# Changing a minibinder against a Rotaria cyclic nucleotide-binding domain-containing protein

The target, from Rotaria sp. Silwood1: MSLTGDDASIDPIEAEILSVRAMWEKLDTFLQEIPFFKQLGLEKIKRISERGEMKECLVGEILVRQNEIANLFYIILQGQANCYTESDGSLVPMAVLRCGDFFGGKSLFNNLPSVATVEAEDGLICFTMTDRAFQEELTPVIKQLQEAANQYRMFIEQQI

The 93-residue starting binder: NRLREDVEAIARASGLGVEVPFPQDRPLSEESRRRIRDLVEEALRTYEELGLEDVEESILAVYAKGGVAIVKLEVTQRGEKRIIFVKMIRYSR

Modelled complex:
């Protein structure tokens, strides 16, 4: 009968700090698993993580709007986001984005407006970077990232 | 400490309660303090933009320890608690 008593020895703030540190380690792991991030090395990966923020999104929050410039670069760490377009007043589902997917960042799309809207589902947690931080840290691999993003953009545009 | 005083002043000006459990011996660089202040101000803008009604209590929580910082804003509406802002940063000494 000591289970509840043992819980009282853990400072809730300390537990939350440990949980957040674990999420940063998860980010570091994700970046190391993606070939073009991996080639940057561990020192750069740490610098990237220190240049950004983690955000717990509200359910239904619009992260990127169709036809608008996306000023933040996003990597999904937990949860899902729905990607859709508006056509003739109706929403057309295009994709579900999940852990490890990235989106946004105007430099990633050559300063073009987003072709789709990205909306958070409940429980979405993202790592974010400003476009400036993205450019400064990811210059060595930006063309590879742009090529990957262009394939996604071409897919969306083909769906009309 | 200066960050606590800044955060408390910002929160008081906005009518929010504040929870800032910084240890006494936790020095932060000027850059880290600036980043946390920026997050606090962003949380307040988010709160204002949401235009929430029937808010009974609003609490801004700022934690910073072990190379990470967390800024959270929690509201209570009709007895129910709801977190409306959570952002986290990683910093080095």
């Amino acid at each position: 009968m000591s289970l509840t008593g043992d819980d009282a020895s853990i400072d809730p703030i300390e537990a939350e700090i440990l949980s957040v540190r674990a999420m940063w380690e998860k980010l570091d792991t994700f970046l190391q698993e993606i070939p073009f991030f991996k080639q940057l090395g561990l020192e750069k990966i740490k610098r990237i993580s220190e240049r950004g923020e983690m955000k717990e999104c509200l359910v239904g929050e619009i992260l990127v709007r169709q036809n608008e410039i996306a000023n933040l670069f996003y990597i999904i760490l937990q949860g899902q986001a729905n990607c859709y377009t508006e056509s003739d007043g109706s929403l057309v589902p295009m994709a579900v984005l999940r852990c490890g997917d990235f989106f946004g960042g105007k430099s990633l799309f050559n300063n073009l407006p987003s072709v789709a809207t990205v909306e958070a589902e409940d429980g979405l947690i993202c790592f974010t970077m400003t476009d400036r931080a993205f450019q400064e840290e990811l210059t060595p691999v930006i063309k590879q990232l742009q090529e990957a993003a262009n394939q996604y953009r071409m897919f969306i545009e083909q769906q009309i | 400490n200066r960050l606590r005083e800044d955060v408390e002043a910002i929160a008081r000006a906005s009518g929010l309660g504040v929870e800032v459990p910084f240890p006494q011996d936790r020095p932060l660089s000027e850059e880290s303090r600036r980043r946390i202040r920026d997050l606090v101000e962003e949380a307040l803008r988010t709160y204002e933009e949401l235009g929430l009604e029937d808010v009974e209590e609003s609490i801004l929580a700022v934690y910073a320890k072990g190379g990470v910082a967390i800024v959270k804003l929690e509201v209570t509406q009709r007895g129910e608690k709801r977190i409306i802002f959570v952002k986290m940063i990683r910093y080095s000494r």

The site combined a helical target surface, including Ile13, Ile17, Val20 and Trp24, with a strand from Glu53 to Glu56. Binder strand 4 paired with that strand, while strands 1 to 3 and helix 2 supplied further contacts.

All structures and outcomes here were predicted, and none was tested experimentally. Each variant was built on the best design so far and compared with it; only predicted improvements were carried forward.

## p.Glu42Asp, p.Lys65Arg, p.Lys87Arg

We began with binder Glu42 (helix 2) near the target's like-charged Glu53. Lys65 (strand 2) formed a salt bridge with target Glu14, and Lys87 (strand 4) with Glu53.

The variant was likely on par with the starting design. Asp42 lost contact, and Arg65 traded its bridge for target Ile17. Arg87 kept its bridge, suggesting either positive side chain could serve.

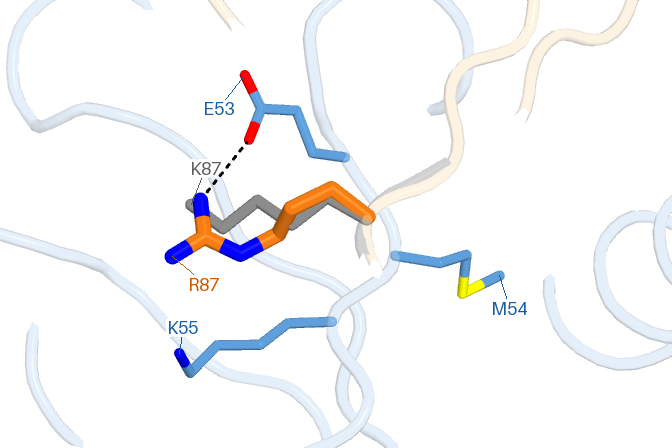
p.Lys87Arg beside target Glu53, Met54 and Lys55, with the old side chain gray, the new orange and target residues blue. In every panel, a dashed line is a polar contact in that particular model; a bond that most other predictions lack is treated as absent in the text.

## p.Ile84Val, p.Lys87Met

On strand 4, Ile84 grazed target Leu58, while Lys87 bridged to Glu53 and lay against Lys55.

The prediction was a large impairment, without a reliable binding arrangement. Methionine offered length without charge, so the missing bridge was a plausible cause.

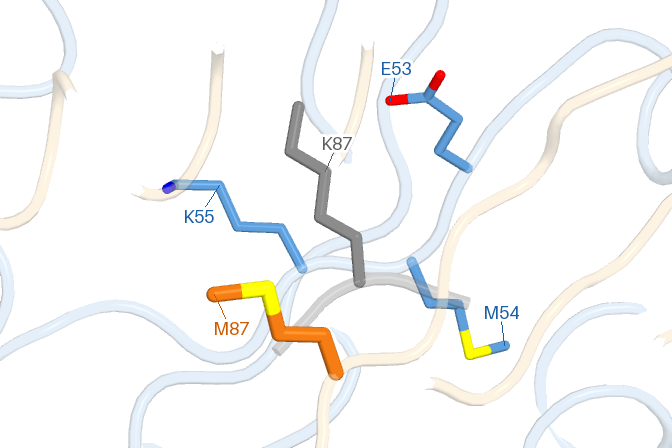
p.Lys87Met overlaid on the earlier pose, near target Glu53 and Lys55.

## p.Arg35Glu, p.Ile84Val, p.Ser92Glu

Arg35 (helix 2) hydrogen-bonded to the target backbone at Glu50 and Gly52. Ile84 brushed target Leu58, and loop residue Ser92 brushed Glu50.

This variant was predicted to bind far worse, and could not be confidently placed. Glutamate cannot donate arginine's hydrogen bonds, and this acidic patch may have repelled both new charges.

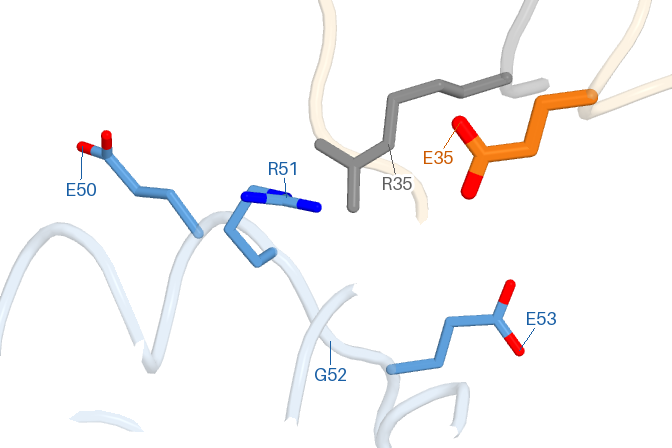
p.Arg35Glu overlaid on the earlier pose, near target Glu50 to Glu53.

## p.Lys65Glu, p.Gly66Pro, p.Arg90Gly

Lys65 paired with target Glu14, and loop residue Gly66 skimmed Arg21. Arg90 (strand 4) lay against target Trp24 and Glu50, bridged to Asp28 and hydrogen-bonded to Ser49.

These changes greatly loosened the predicted grip, leaving no dependable pose. Stripping away Arg90's side chain probably hurt, though the charge reversal or rigid proline could have contributed.

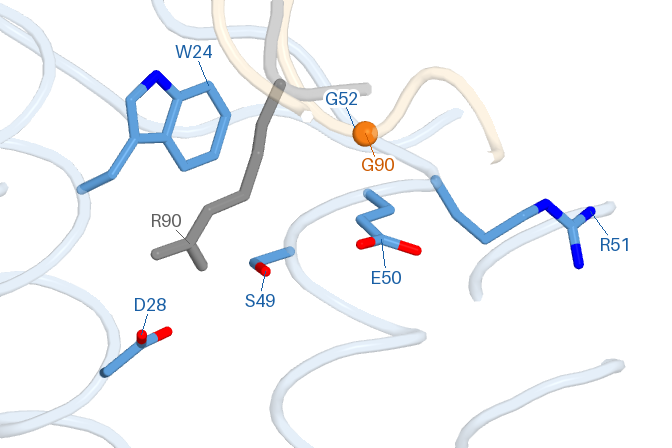
p.Arg90Gly overlaid on the earlier pose, near target Trp24, Asp28, Ser49 and Glu50.

## p.Glu42Leu, p.Lys72Asn

Glu42 sat near target Glu53, and Lys72 (strand 3) formed a salt bridge with Glu16.

Binding was probably far looser, and the binder's placement was uncertain. Short, neutral asparagine could not replace that bridge, which perhaps outweighed any relief from repulsion.

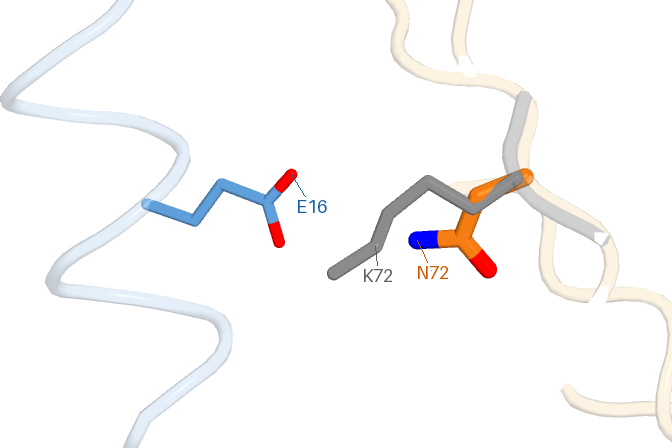
p.Lys72Asn near target Glu16.

## p.Pro21Glu, p.Pro23Glu, p.Glu74Phe

Pro21 (strand 1) rested on target Ile13. Neither Pro23, on the same strand, nor Glu74 (strand 3) made lasting contact.

The variant was likely tighter and became the best design so far. Glu21 still touched Ile13, Glu23 and Phe74 made no persistent contact, and binder Met88 lost target Met23. These contacts did not explain the gain.

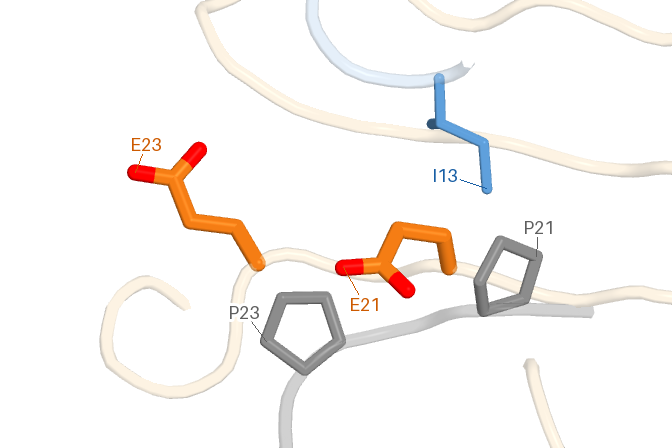
p.Pro21Glu and p.Pro23Glu near target Ile13.

## p.Leu39Phe, p.Val86Ile, p.Lys87Asn

Leu39 (helix 2) grazed target Glu53, Lys87's salt-bridge partner. Val86 (strand 4) met target Glu56 through backbone hydrogen bonding and packing.

Together these were a probable large impairment. Phe39 settled against Glu53 and Ile86 preserved valine's contacts, but Asn87 lost the bridge, again implicating that positive charge.

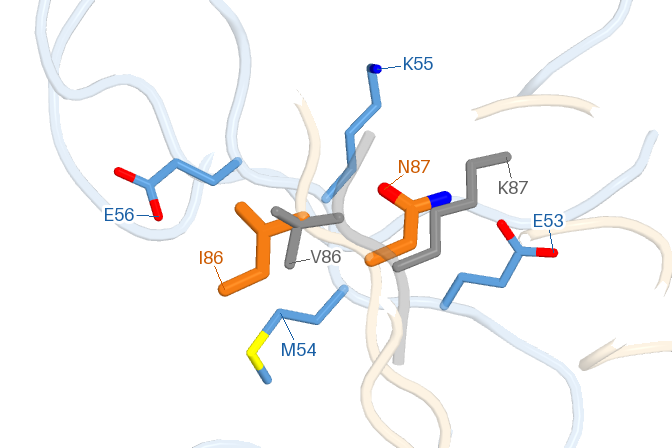
p.Val86Ile and p.Lys87Asn along target Glu53 to Glu56.

## p.Lys65Ala, p.Val86Ile, p.Ile89Ala

Lys65 bridged to target Glu14 and touched Ile17. On strand 4, Val86 paired with target Glu56, and Ile89 leaned on Glu53.

The variant was expected to bind worse. Ile86 kept its contacts, Ala65 lost the bridge, and Ala89 only skimmed the target. Arg65 had lost that bridge without evident cost, so reduced side-chain bulk may have mattered.

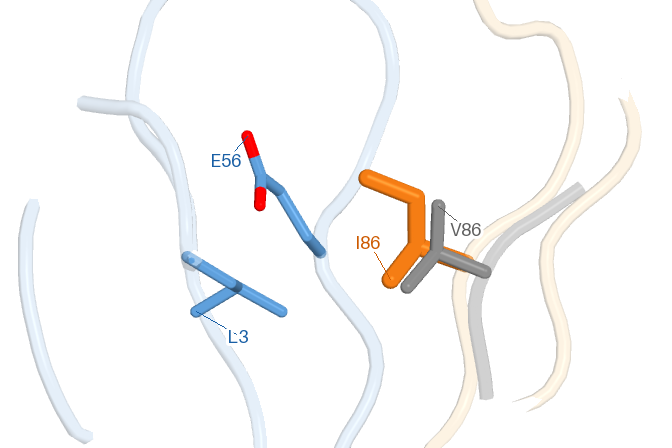
p.Val86Ile near target Leu3 and Glu56.

## p.Glu21Ala, p.Lys72Arg, p.Val86Tyr

Glu21 touched target Ile13, Lys72 bridged to Glu16, and Val86 lay against Glu56.

The predicted grip was about unchanged. Ala21 lost contact, Arg72 kept the bridge, and Tyr86 added a hydrogen bond to Glu16. Position 86 apparently had room for a larger side chain.

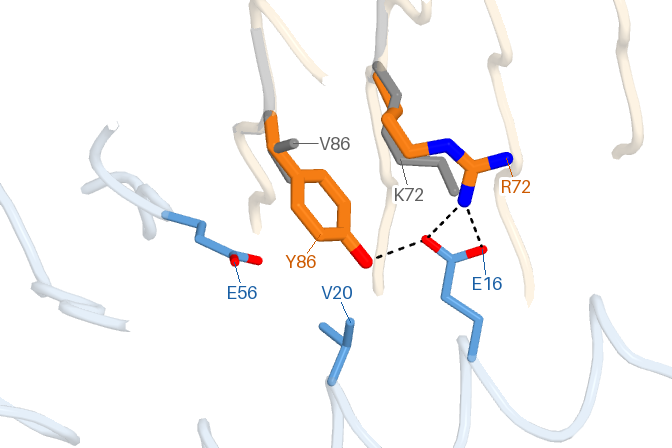
p.Val86Tyr and p.Lys72Arg near target Glu16, Val20 and Glu56.

## p.Arg35Lys, p.Ile84Leu, p.Ile89Thr

Arg35 bonded to the target backbone at Glu50 and Gly52, Ile84 brushed Leu58, and Ile89 rested on Glu53.

Binding was probably looser. Leu84 still brushed Leu58, but Lys35 reached only Glu50, and Thr89 made only glancing contacts. Arginine's broad, forked tip may have been better at spanning both backbone sites.

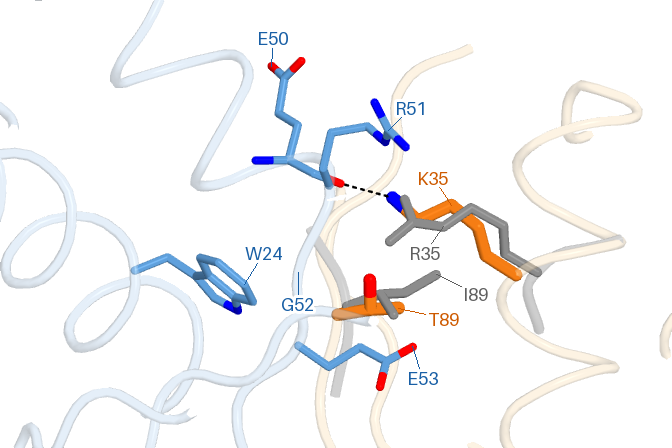
p.Arg35Lys and p.Ile89Thr near target Trp24 and Glu50 to Glu53.

## p.Glu21Asn, p.Tyr91Met

Glu21 lay against target Ile13, and loop residue Tyr91 grazed Glu50.

The variant likely matched the best design so far. Asn21 retained its contact and Met91 made no lasting one, suggesting neither original side chain was essential.

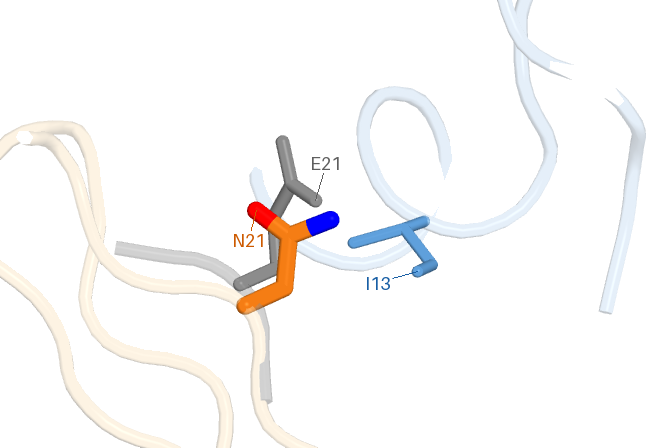
p.Glu21Asn near target Ile13.

## p.Lys72Tyr, p.Met88Phe, p.Arg90Lys

Lys72 bridged to target Glu16. Met88 (strand 4) touched target Val20, Met54 and Glu56, hydrogen-bonding to Met54 through the backbone. Arg90 engaged target Trp24, Asp28, Ser49 and Glu50.

This was a probable impairment. Phe88 reached target Met23 and Trp24, but Tyr72 lost its bridge, and Lys90 lost Ser49 and Glu50. The polar losses may have outweighed the new hydrophobic contacts.

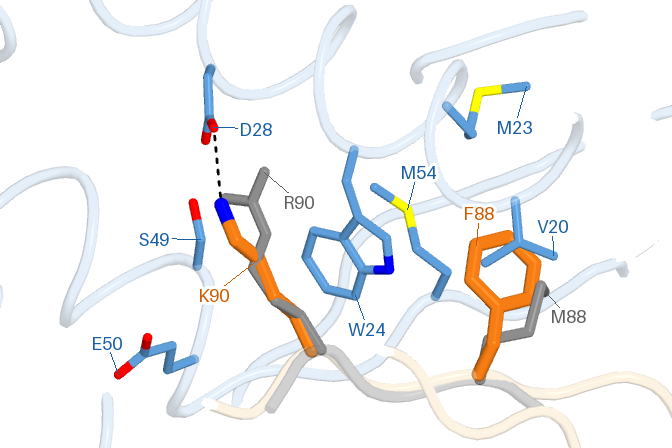
p.Met88Phe and p.Arg90Lys near target Val20, Met23, Trp24, Asp28 and Met54.

## p.Val68Met, p.Ile83Trp, p.Ser92Trp

Val68 (strand 3) nestled against target Ile17, Val20 and Arg21. Ile83 (strand 4) skimmed target Leu58, and Ser92 skimmed Glu50.

Predicted binding was far worse. The binder shifted, none of the new residues held contact, and Lys65 lost target Glu14. Perhaps methionine overfilled valine's snug site, although either tryptophan could have interfered.

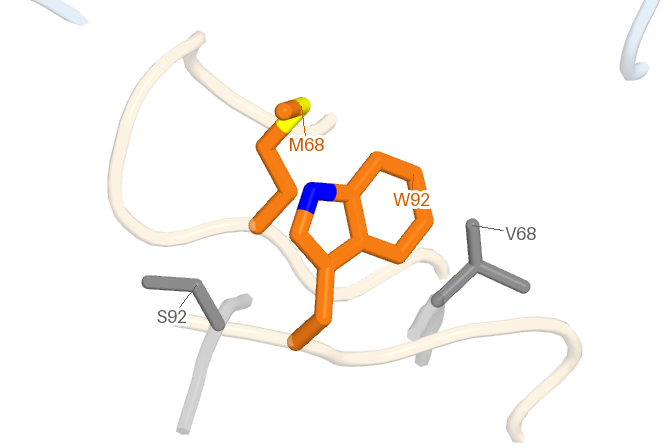
p.Val68Met and p.Ser92Trp, with the old binder overlaid on the new pose and no target residue near enough to draw.

## p.Arg35Met, p.Val86Ser, p.Arg90Glu

Arg35 held the target backbone, Val86 paired with target Glu56, and Arg90 reached Trp24, Asp28, Ser49 and Glu50.

These changes loosened the modelled grip. Ser86 added a hydrogen bond to Glu56, but Met35 disengaged and Glu90 kept only Trp24. Losing both arginines' polar bonds was the likely cost.

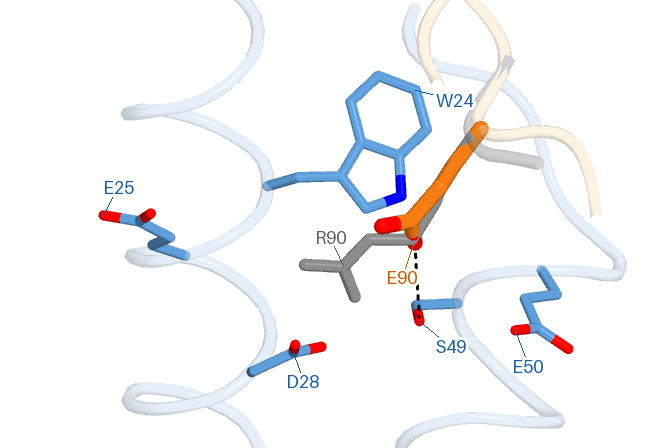
p.Arg90Glu near target Trp24, Asp28, Ser49 and Glu50.

## p.Lys72Arg, p.Val86Lys, p.Ile89Leu

Lys72 bridged to target Glu16, Val86 lay against Glu56, and Ile89 against Glu53.

The variant was probably indistinguishable from the best design so far. Arg72 kept its bridge and Lys86 bridged to both Glu16 and Glu56, while Leu89 only grazed the target. Gains and losses may have cancelled, or both may have been minor.

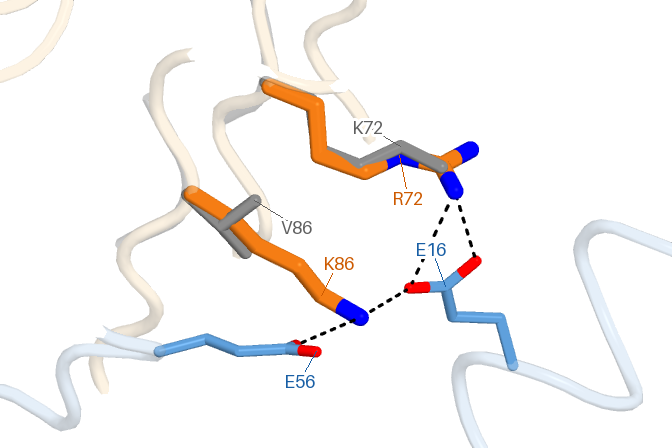
p.Val86Lys and p.Lys72Arg near target Glu16 and Glu56.

## p.Glu19Arg, p.Ile83Ala

Glu19 (strand 1) had no lasting target contact, and Ile83 brushed target Leu58.

Binding was likely tighter, making this the best design so far. Arg19 stayed clear and Ala83 still brushed Leu58, so contacts offered no explanation. A less negative binder might have suited this acidic site.

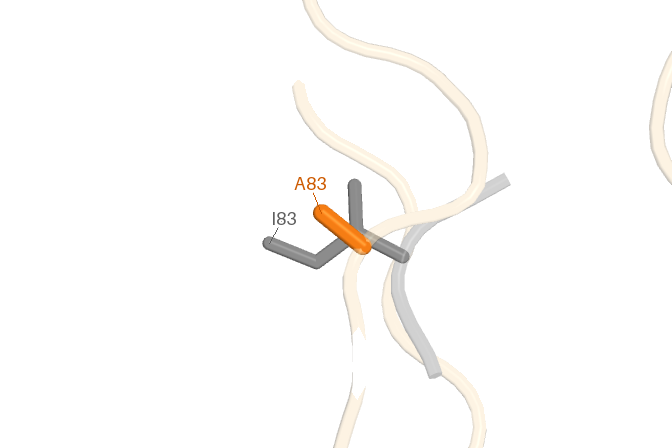
p.Ile83Ala, with no target residue near enough to draw.

## p.Glu23Ser, p.Arg90Tyr

Glu23 now touched target Ile13 and sat near the like-charged Asp11. Arg90 still engaged target Trp24, Asp28, Ser49 and Glu50.

The prediction was an impairment. Ser23 lost contact, while Tyr90 lay against Trp24 and Glu50 without bonding to Asp28 or Ser49. Packing alone apparently could not replace arginine.

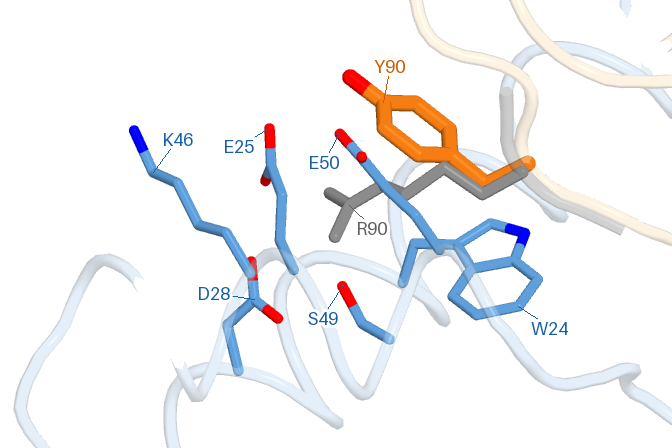
p.Arg90Tyr near target Trp24, Asp28, Ser49 and Glu50.

## What this target wants

The overall best design carried p.Glu19Arg, p.Pro21Glu, p.Pro23Glu, p.Glu74Phe and p.Ile83Ala. It was predicted to bind far better than the start, with a confidently modelled interface.

Its sequence: NRLREDVEAIARASGLGVRVEFEQDRPLSEESRRRIRDLVEEALRTYEELGLEDVEESILAVYAKGGVAIVKLFVTQRGEKRAIFVKMIRYSR

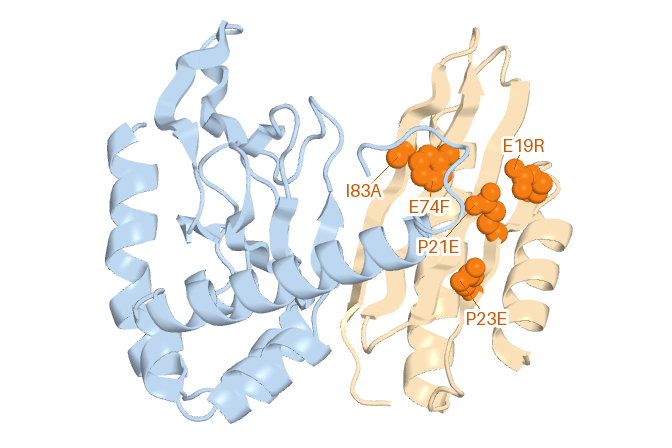
The final complex, with the target pale blue, the binder pale orange and changed side chains as orange spheres.

Because changes always came in groups, each position's role remained an inference. The predictions favored keeping binder Val86 and Met88 backbone-paired with target Glu56 and Met54, and compact hydrophobic Val68 and Ile70 against target Ile17 and Val20.

Around that core, they favored lysine or arginine at binder positions 72 and 87, facing target Glu16 and Glu53. Arginine itself was preferred at 35, for the target backbone, and at 90, for target Trp24, Asp28 and Ser49. Long, positive side chains suited binder position 65, and isoleucine or leucine suited 89.

The predictions argued against neutralizing or reversing those positive charges, shrinking position 89, or adding bulk at 68, 83 and 92 together. The predicted gains came from peripheral changes that left the central interface largely intact.